The target was an HTH LytTR-type domain-containing protein.

Target sequence (residues cited without a prefix): MAGLAVQTRDLYEDFEVERDILFFKLGSHGQVSFHGQNYNLKKRMSADEVQTLTRHASFVRLKSDCYVNAGKVSSIEDDRLYFGAKDAKSLTVSKRQQQLVRERMGR

Starting antibody Fv (heavy chain H: and light chain L:, each numbered sequentially): VH: EVQLVESGGGLVQPGGSLRLSCATSGFTFKKYIMSWVRQPPGKALEWLGFIHSKMLMYTTEYSASVKGRFSISRDNSQSILYLQMNTLRAEDSATYYCARSSDKSNNMAYWGQGTSVTVSS VL: DIVMTQSPSSLAVSAGEKVTMSCKSSQSLLFEKFNINFLAWYQQKPGQSPKLLIYWASNRESGVPDRFTGSGSGTDFTLTINGVQAEDLAVYYCKQGLNGYTFGGGTKLELK

Folding the sequences together gives this model.
């Protein structure tokens, strides 16, 4: 278990946004909460980096502070976006938000 | 110590191609945005493009003046930045710089010494 | 495309004087979410590579002397040098960072 903590830190510092991140949320003072499949990472980012993230084509804006990677959505059921198995991470979404995600998924 | 060294400049004929290299050391290459900037003799700086860090999937952006003719790539295993220049014209004659982003912003805080490119018949 | 216009193209001053130079953009450089302007100033001394002086309109890069001050917002920006020294003889460039990068044409500072 001690070795897992070190390996987890290395993975966070070496992640790629489109490949590894399911969704991200913007916080105050440049904090960004990145939600990966089995981890969460809070990282302070410059204004320049936030602008680049929020303009990235892979992410759909659900609300002013939440961006979802449409390519990572596996299913939309019961007003939730799922990113894998039933017990994996999910996001509650409105009917309009569901439609925005479906359009980006190419259906 | 952060070091950036451009190479590959020289004399080339109009319509030709040239690939510039920027060898880097002293920092974790994949973490930084890398840019190419040129300066014709006696003229202003002109940004050509940049390539993002690994976190932002190495996406590129180009100035309108070179889009479609120039391409930026990076070899993250060797810590080398490249500029491929195709369909060269006389107005591409300049000193070419590579630059690395600041730790605080995306701005270009570290610069190489430049390599000269002359496009002439 | 965002156009950056610098003025004057050149100016000459005596050592110790206050110098002000202007940079105007064709579009606002304000990123409203963080209230930050994507405007930077660079210094290029003769025969040297450029050096970053100011980022986000008014923040000095590490190691830049206090006599350099950036100000302005939106489309109008100013670089001020309070007490010019001989080592400040250079061309000064502004650059927008909102959409790609664009340099201004530069302001050449000469010492009388």
């Amino acid at each position: 278990m001690a070795g897992l903590a070190v390996q987890t830190r290395d993975l966070y510092e070496d992640f790629e946004v489109e490949r590894d991140i399911l969704f991200f949320k913007l916080g105050s003072h440049g904090q960004v909460s990145f939600h990966g499949q089995n981890y969460n990472l809070k990282k302070r980012m410059s204004a320049d980096e936030v602008q680049t993230l929020t303009r990235h084509a892979s992410f759909v804006r659900l609300k002013s502070d939440c961006y979802v990677n449409a390519g990572k959505v596996s299913s939309i059921e019961d007003d939730r976006l799922y990113f894998g198995a039933k017990d994996a991470k999910s996001l509650t979404v409105s009917k309009r938000q569901q439609q925005l995600v479906r359009e980006r998924m190419g259906r | 110590e952060v070091q950036l060294v451009e190479s590959g400049g020289g004399l080339v004929q109009p319509g030709g191609s040239l690939r510039l290299s920027c060898a880097t050391s002293g920092f974790t290459f994949k973490k930084y945005i890398m840019s190419w900037v040129r300066q014709p003799p006696g003229k202003a700086l002109e940004w050509l493009g940049f390539i993002h860090s690994k976190m932002l999937m190495y996406t590129t952006e180009y100035s309108a003046s070179v889009k479609g003719r120039f391409s930026i790539s990076r070899d993250n295993s060797q810590s080398i930045l490249y500029l491929q220049m195709n369909t060269l014209r006389a107005e591409d004659s300049a000193t070419y710089y590579c630059a690395r982003s600041s730790d605080k912003s995306n701005n270009m805080a570290y610069w190489g010494q430049g390599t000269s490119v002359t496009v002439s018949s | 495309d965002i156009v950056m216009t610098q003025s004057p193209s050149s100016l000459a001053v005596s050592a110790g004087e206050k110098v002000t130079m202007s940079c105007k953009s064709s579009q606002s450089l304000l990123f409203e979410k963080f209230n930050i302007n994507f405007l930077a100033w660079y210094q290029q001394k003769p025969g040297q590579s450029p050096k970053l002086l100011i980022y986000w309109a008014s923040n000095r890069e590490s190691g830049v002397p206090d006599r350099f001050t950036g100000s302005g917002s939106g489309t109008d920006f100013t670089l001020t040098i309070n007490g010019v020294q001989a080592e400040d003889l250079a061309v000064y460039y502004c650059k927008q960072g909102l959409n790609g990068y664009t340099f201004g044409g530069g302001t050449k500072l000469e010492l009388k």

Every structure and every effect on binding described here was computed, not measured.

## Variant 1: H:Met55 and H:Asn106

Changing H:methionine 55 to serine together with H:asparagine 106 to leucine gave far lower predicted affinity than the starting design, which served as the reference. In CDR-H2, H:Met55 had rested against target Phe15, Lys43 and Met45 and formed a main-chain hydrogen bond with Val17. In CDR-H3, H:Asn106 had lain against Asp48. The variant could not be placed reliably, so its contacts were unknown. A small polar serine plausibly suited those largely nonpolar surroundings poorly, but either substitution could have contributed.

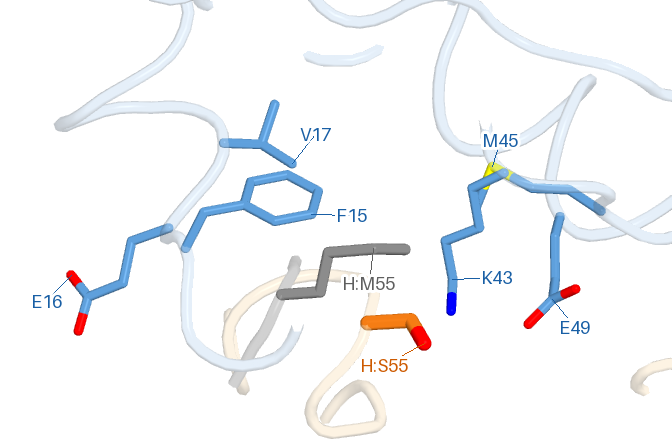
H:methionine 55 to serine near target Phe15, Val17, Lys43 and Met45, with the old side chain in gray, the new one in orange and target residues in blue. These views use one predicted model apiece and draw its polar contacts as dashes; the discussion ignores those that don't recur across predictions.

## Variant 2: H:Ser105

The substitution of H:serine 105 to aspartate left predicted affinity about the same. This CDR-H3 serine had only grazed target Asp48, and the aspartate found no lasting partner. Elsewhere, H:Lys31 gained a salt bridge with Glu13 and H:Ile33 met Glu49, without evident benefit. The reference was kept.

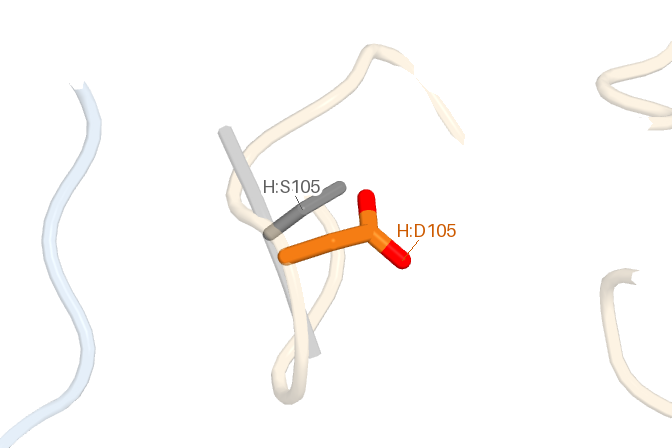
H:serine 105 to aspartate, with the old binder superimposed on the new pose and no target residue near enough to draw.

## Variant 3: H:Met55

Changing H:methionine 55 to alanine was expected to reduce affinity, and the substitution was dropped. No dependable pose emerged, but a methyl group could hardly have spanned target Phe15, Lys43 and Met45 as methionine had. Since alanine is also nonpolar, the result suggested that reach mattered here as well as hydrophobicity.

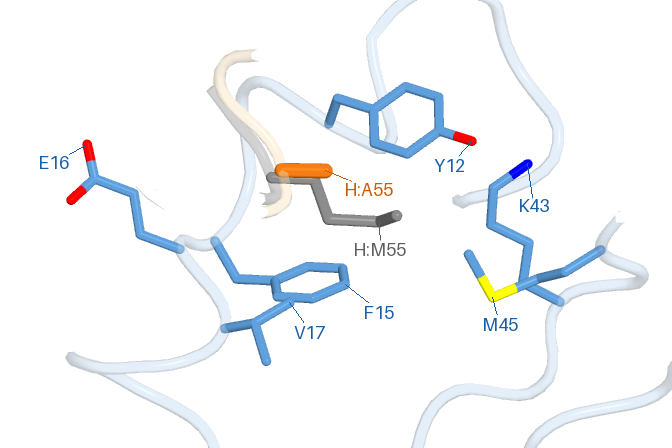
H:methionine 55 to alanine among target Tyr12, Phe15, Val17, Lys43 and Met45.

## Variant 4: L:Lys33

Predicted affinity hardly moved on changing L:lysine 33 to glycine, so the reference stood. The CDR-L1 lysine had leaned on target Leu26, whereas glycine made no persistent contact. Meanwhile, H:Lys31 paired with Glu13, H:Met55 settled against Val17, and the H:Asn106 backbone bonded to Asp48. Either the Leu26 contact was worth little or these gains offset its loss.

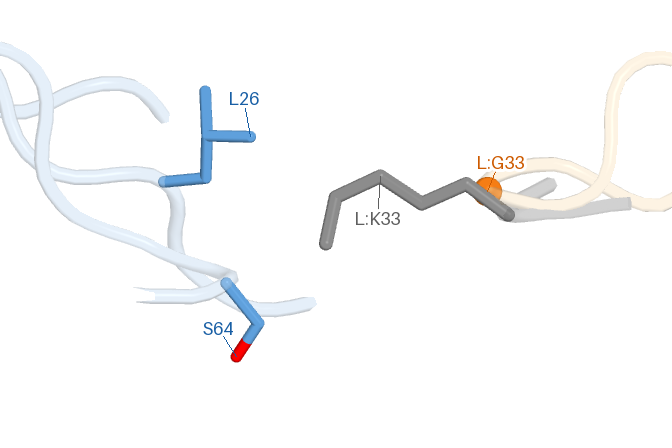
L:lysine 33 to glycine beside target Leu26 and Ser64.

## Variant 5: L:Trp56

Predicted affinity was lower after changing L:tryptophan 56 to arginine, and tryptophan was retained. This CDR-L2 residue had donated a hydrogen bond to target Asp48. Arginine might seem a natural partner for an aspartate, yet the variant had no trustworthy placement. The rigid indole may have supplied a shape that a flexible, charged side chain could not reproduce.

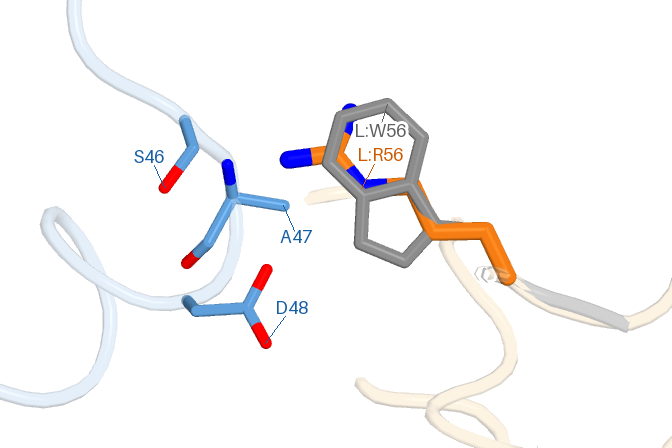
L:tryptophan 56 to arginine near target Ser46, Ala47 and Asp48, with the variant superimposed on the earlier pose.

## Variant 6: L:Phe31 and L:Ile36

Together, L:phenylalanine 31 to glutamine and L:isoleucine 36 to valine were expected to reduce affinity, and neither was kept. Both CDR-L1 residues had covered Ala47 on a target helix, with the phenylalanine also reaching Gln51. The new binding geometry was too uncertain to interpret. Both substitutions removed nonpolar surface, a likely cost, although their effects could not be separated.

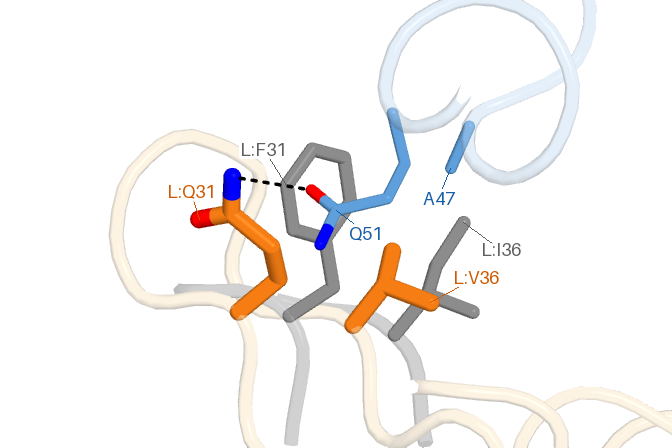
L:phenylalanine 31 to glutamine and L:isoleucine 36 to valine beside target Ala47 and Gln51.

## Variant 7: L:Leu98

Changing L:leucine 98 to tyrosine gave higher predicted affinity, and this variant became the reference. The CDR-L3 leucine had hydrogen-bonded through its backbone to target Gln51 and Arg55. Tyrosine preserved those bonds and also lay against Arg55. A larger, flatter side chain may have fitted this site better, though the added contact was not necessarily the cause.

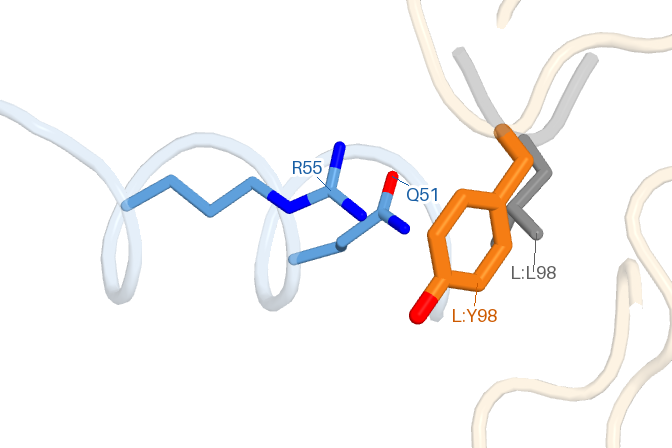
L:leucine 98 to tyrosine with target Gln51 and Arg55.

## Variant 8: L:Tyr98

Taking L:tyrosine 98 to arginine made little difference to predicted affinity, so tyrosine stayed. Arginine hydrogen-bonded to target Gln51 and kept the backbone bond to Arg55, but replaced the packing there with a close approach of positive charges. Elsewhere, H:His52 met Thr52 and the L:Gly97 backbone bonded to Gln51, while H:Lys54 lost a salt bridge with Glu16 and H:Met57 left Glu18. Packing against Arg55 thus appeared dispensable.

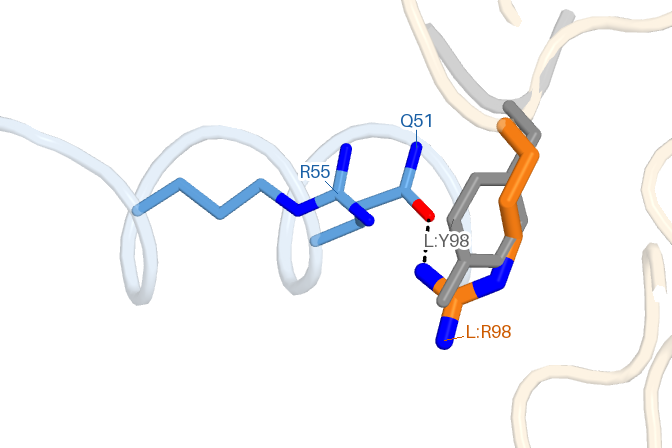
L:tyrosine 98 to arginine with target Gln51 and Arg55.

## Variant 9: H:Met55

The substitution of H:methionine 55 to phenylalanine was expected to reduce affinity sharply and was discarded. The ring still touched target Phe15 and Met45 and now also pressed on Tyr12, Val17, Phe34 and Leu53. However, the Lys43 contact and the main-chain bond to Val17 disappeared. H:Lys30 and H:Lys54 also lost their respective salt bridges with Asp14 and Glu16 and engaged Glu13 instead. The rigid ring probably pushed the loop out of register, a cost that broader hydrophobic contact did not repay.

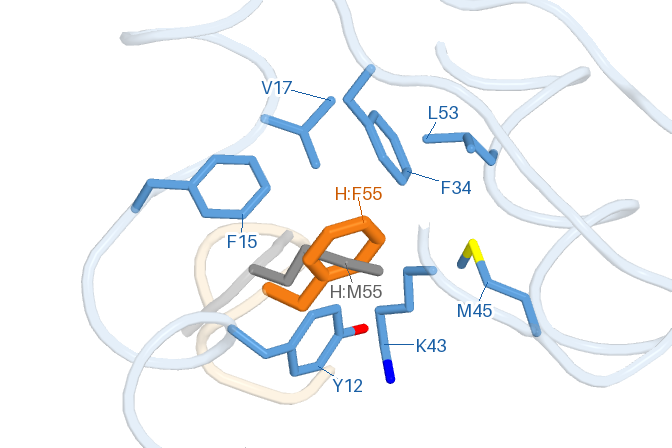
H:methionine 55 to phenylalanine among target Tyr12, Phe15, Val17, Phe34, Met45 and Leu53.

## Variant 10: L:Gly97

Changing L:glycine 97 to glutamine lowered predicted affinity, leaving the reference in place. The CDR-L3 glycine had skimmed target Gln51, while glutamine only brushed Ser46, Ala47 and Asp48. L:Phe31 also lost its contact with Gln51. Adding a side chain here may have disturbed neighbouring packing without providing a firm interaction in return.

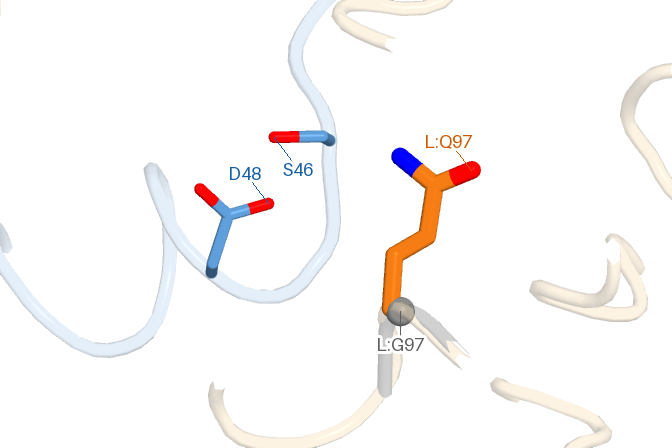
L:glycine 97 to glutamine near target Ser46 and Asp48, with the old binder superimposed on the new pose.

## Variant 11: L:Phe31 and L:Asn99

Combining L:phenylalanine 31 to tyrosine with L:asparagine 99 to threonine left predicted affinity essentially unchanged, and neither was adopted. In the reference, the phenylalanine contacted target Ala47, Val50 and Gln51, of which tyrosine kept only Gln51. Position L:99 in CDR-L3 grazed Arg55 with either residue. Retaining an aromatic ring at L:31 may have been enough to keep the interface intact.

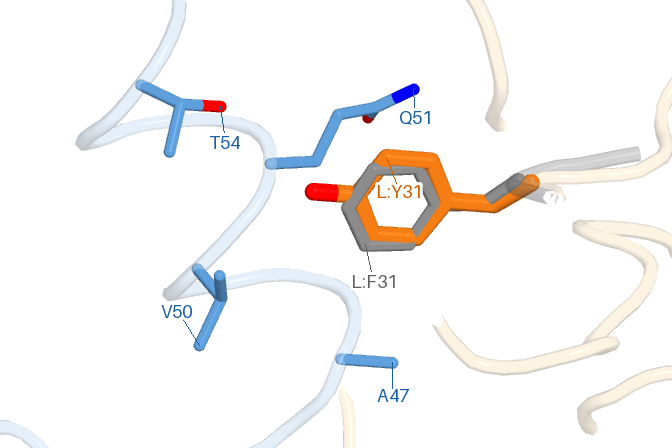
L:phenylalanine 31 to tyrosine beside target Ala47, Val50, Gln51 and Thr54.

## Variant 12: H:His52 and H:Leu56

With H:histidine 52 to arginine and H:leucine 56 to phenylalanine, predicted affinity was far higher, and both CDR-H2 substitutions entered the reference. Histidine had scarcely reached target Thr52, whereas arginine rested against it. Phenylalanine kept leucine's contacts with Thr52 and Leu53 and added Glu49. H:Lys54 switched its salt bridge from Glu16 to Asp14, and the H:Asn106 backbone bonded to Asp48. The larger side chains plausibly covered this helix more fully, but neither was tested alone, so the credit belonged to the pair.

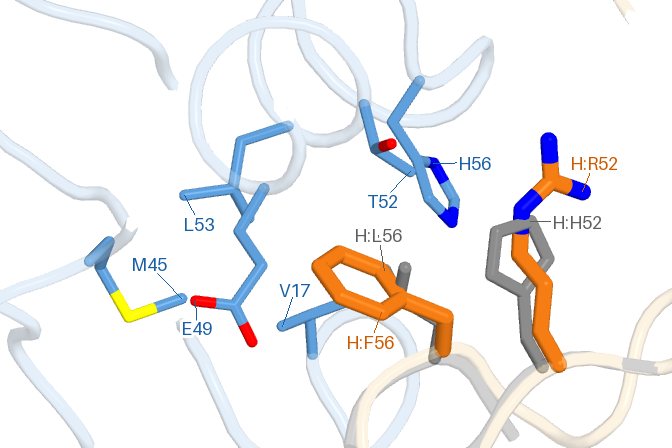
H:histidine 52 to arginine and H:leucine 56 to phenylalanine near target Glu49, Thr52 and Leu53.

## Variant 13: H:Ser105

No appreciable shift in predicted affinity followed the change of H:serine 105 to asparagine. Serine had made glancing contact with target Asp48, and asparagine added only an equally faint touch on Ser46. As with aspartate earlier, the position seemed too peripheral to matter much, and serine remained.

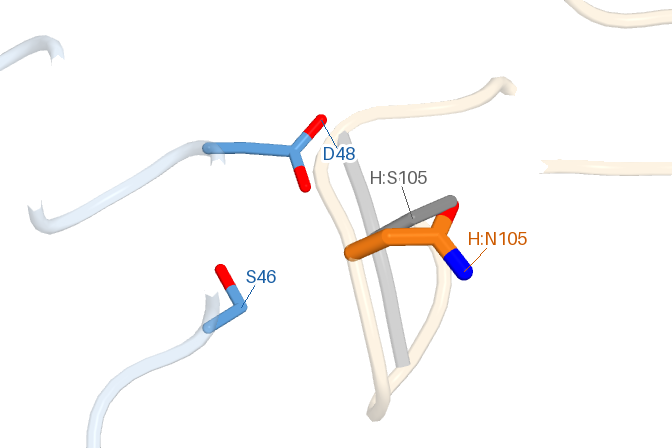
H:serine 105 to asparagine near target Ser46 and Asp48.

## Variant 14: H:Lys30

Changing H:lysine 30 to arginine was predicted to leave affinity much as it was, and lysine was kept. Both residues formed a salt bridge from CDR-H1 to target Asp14, with arginine also lying against it. The shared positive charge probably supplied whatever this position contributed.

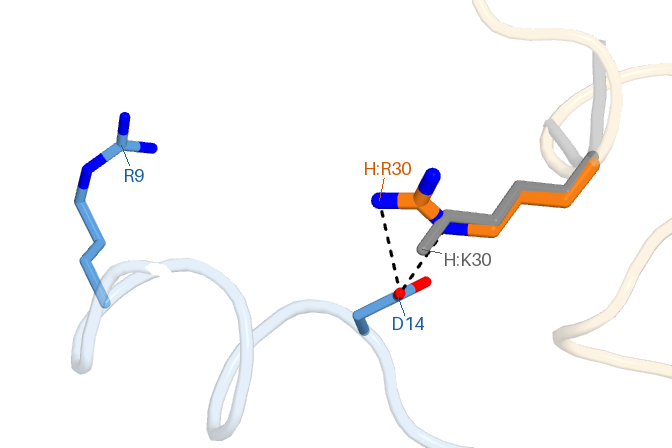
H:lysine 30 to arginine with target Arg9 and Asp14.

## Variant 15: L:Phe31

The substitution of L:phenylalanine 31 to serine gave much lower predicted affinity and was not carried forward. The ring had covered target Ala47, Val50 and Gln51. With serine, the antibody adopted a different pose, in which this residue merely brushed Arg107. Alongside the glutamine and tyrosine variants, this single substitution suggested that an aromatic ring here helped anchor the light chain on the helix.

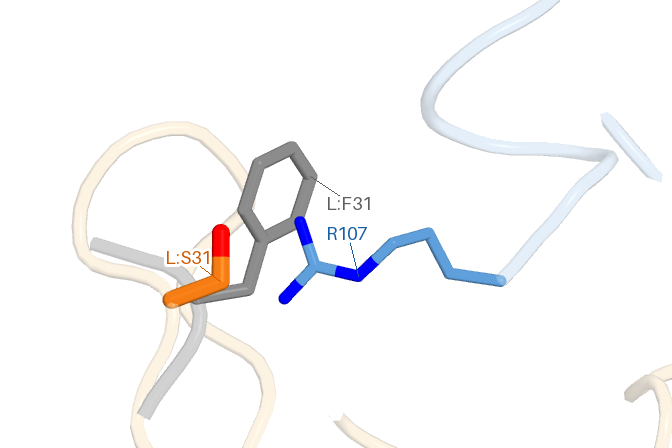
L:phenylalanine 31 to serine near target Arg107, with the old binder superimposed on the new pose.

## Variant 16: H:Met57

Changing H:methionine 57 to serine was expected to enhance affinity, and the variant became the reference. This CDR-H2 methionine had stretched across target Glu16, Val17, Glu18 and His56, whereas serine made a hydrogen bond to Glu16. Elsewhere, L:Trp56 gained contact with Ala47 and H:Phe56 lost Glu49. On this mostly polar, acidic patch, a small hydrogen-bond donor was probably a better match than a long nonpolar chain.

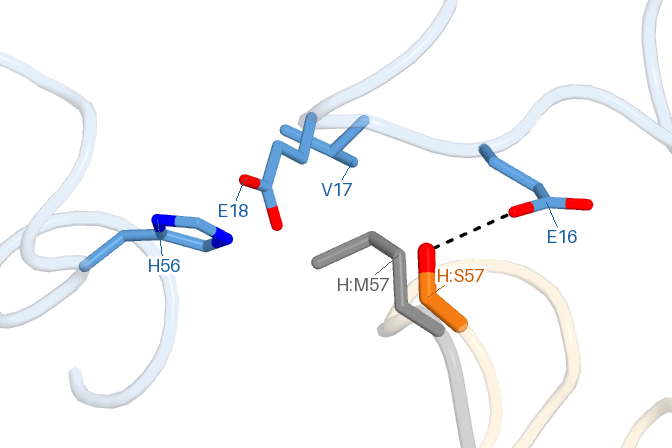
H:methionine 57 to serine beside target Glu16, Val17, Glu18 and His56.

## Variant 17: L:Tyr98

Predicted affinity stayed about level on changing L:tyrosine 98 to phenylalanine, and tyrosine was retained. The backbone bonds to target Gln51 and Arg55 persisted, but the packing against Arg55 did not. Neither that packing nor the hydroxyl seemed necessary, so the contacts left the earlier gain over leucine unexplained.

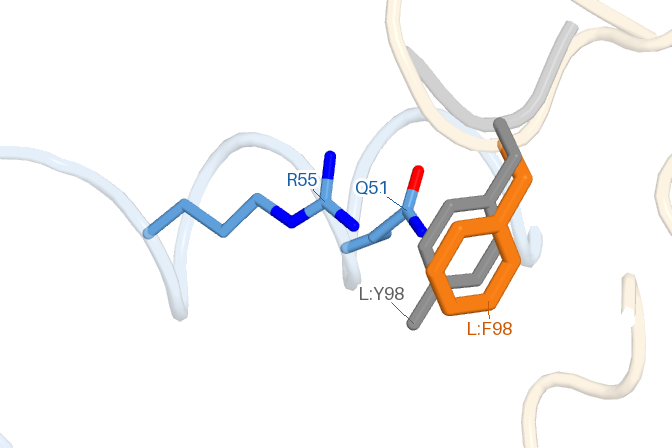
L:tyrosine 98 to phenylalanine with target Gln51 and Arg55.

## The resulting design

Variant 16 was the best design overall, with a confidently modelled interface and far higher predicted affinity than the start. It carried L:leucine 98 to tyrosine, H:histidine 52 to arginine, H:leucine 56 to phenylalanine and H:methionine 57 to serine.

Final sequences: VH: EVQLVESGGGLVQPGGSLRLSCATSGFTFKKYIMSWVRQPPGKALEWLGFIRSKMFSYTTEYSASVKGRFSISRDNSQSILYLQMNTLRAEDSATYYCARSSDKSNNMAYWGQGTSVTVSS VL: DIVMTQSPSSLAVSAGEKVTMSCKSSQSLLFEKFNINFLAWYQQKPGQSPKLLIYWASNRESGVPDRFTGSGSGTDFTLTINGVQAEDLAVYYCKQGYNGYTFGGGTKLELK

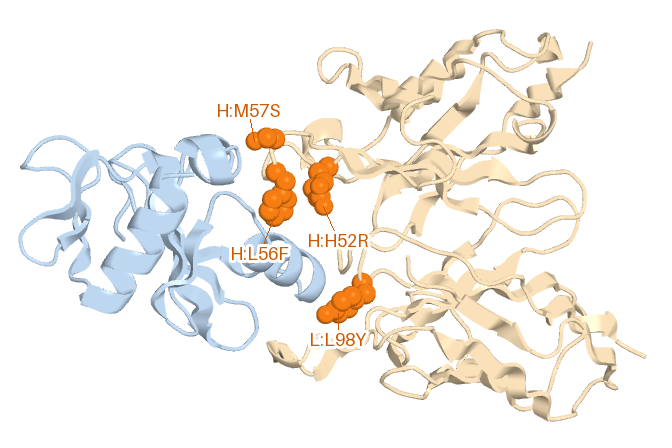
The whole final complex, with the target in pale blue, the binder in pale orange and side chains that differ from the start as orange spheres.

The predictions favored a binder that held the target's Ala47 to Arg55 helix with CDR-H2 and the light-chain loops, while the heavy chain also engaged Asp14 to Val17. In CDR-H2, they favored a long, flexible methionine at H:55 against Phe15, Val17, Lys43 and Met45, with its main-chain bond intact. Arginine at H:52 and phenylalanine at H:56 were preferred as a pair, although only the phenylalanine remained a clear contact in the final model. A small polar residue suited H:57 beside Glu16, and either lysine or arginine served at H:30 opposite Asp14.

On the light chain, they favored an aromatic ring at L:31, which covered Ala47 together with L:Phe34, L:Ile36 and L:Phe38, none of them varied alone. They also favored tryptophan at L:56 beside Asp48 and glycine at L:97. At L:98, tyrosine, phenylalanine and arginine, all large with a planar group, fared similarly.

The changes to avoid were shrinking H:Met55 or replacing it with a bulky ring, removing the ring at L:31, and placing arginine at L:56 or glutamine at L:97. The substitutions tried at H:105 and L:33 offered no predicted gain.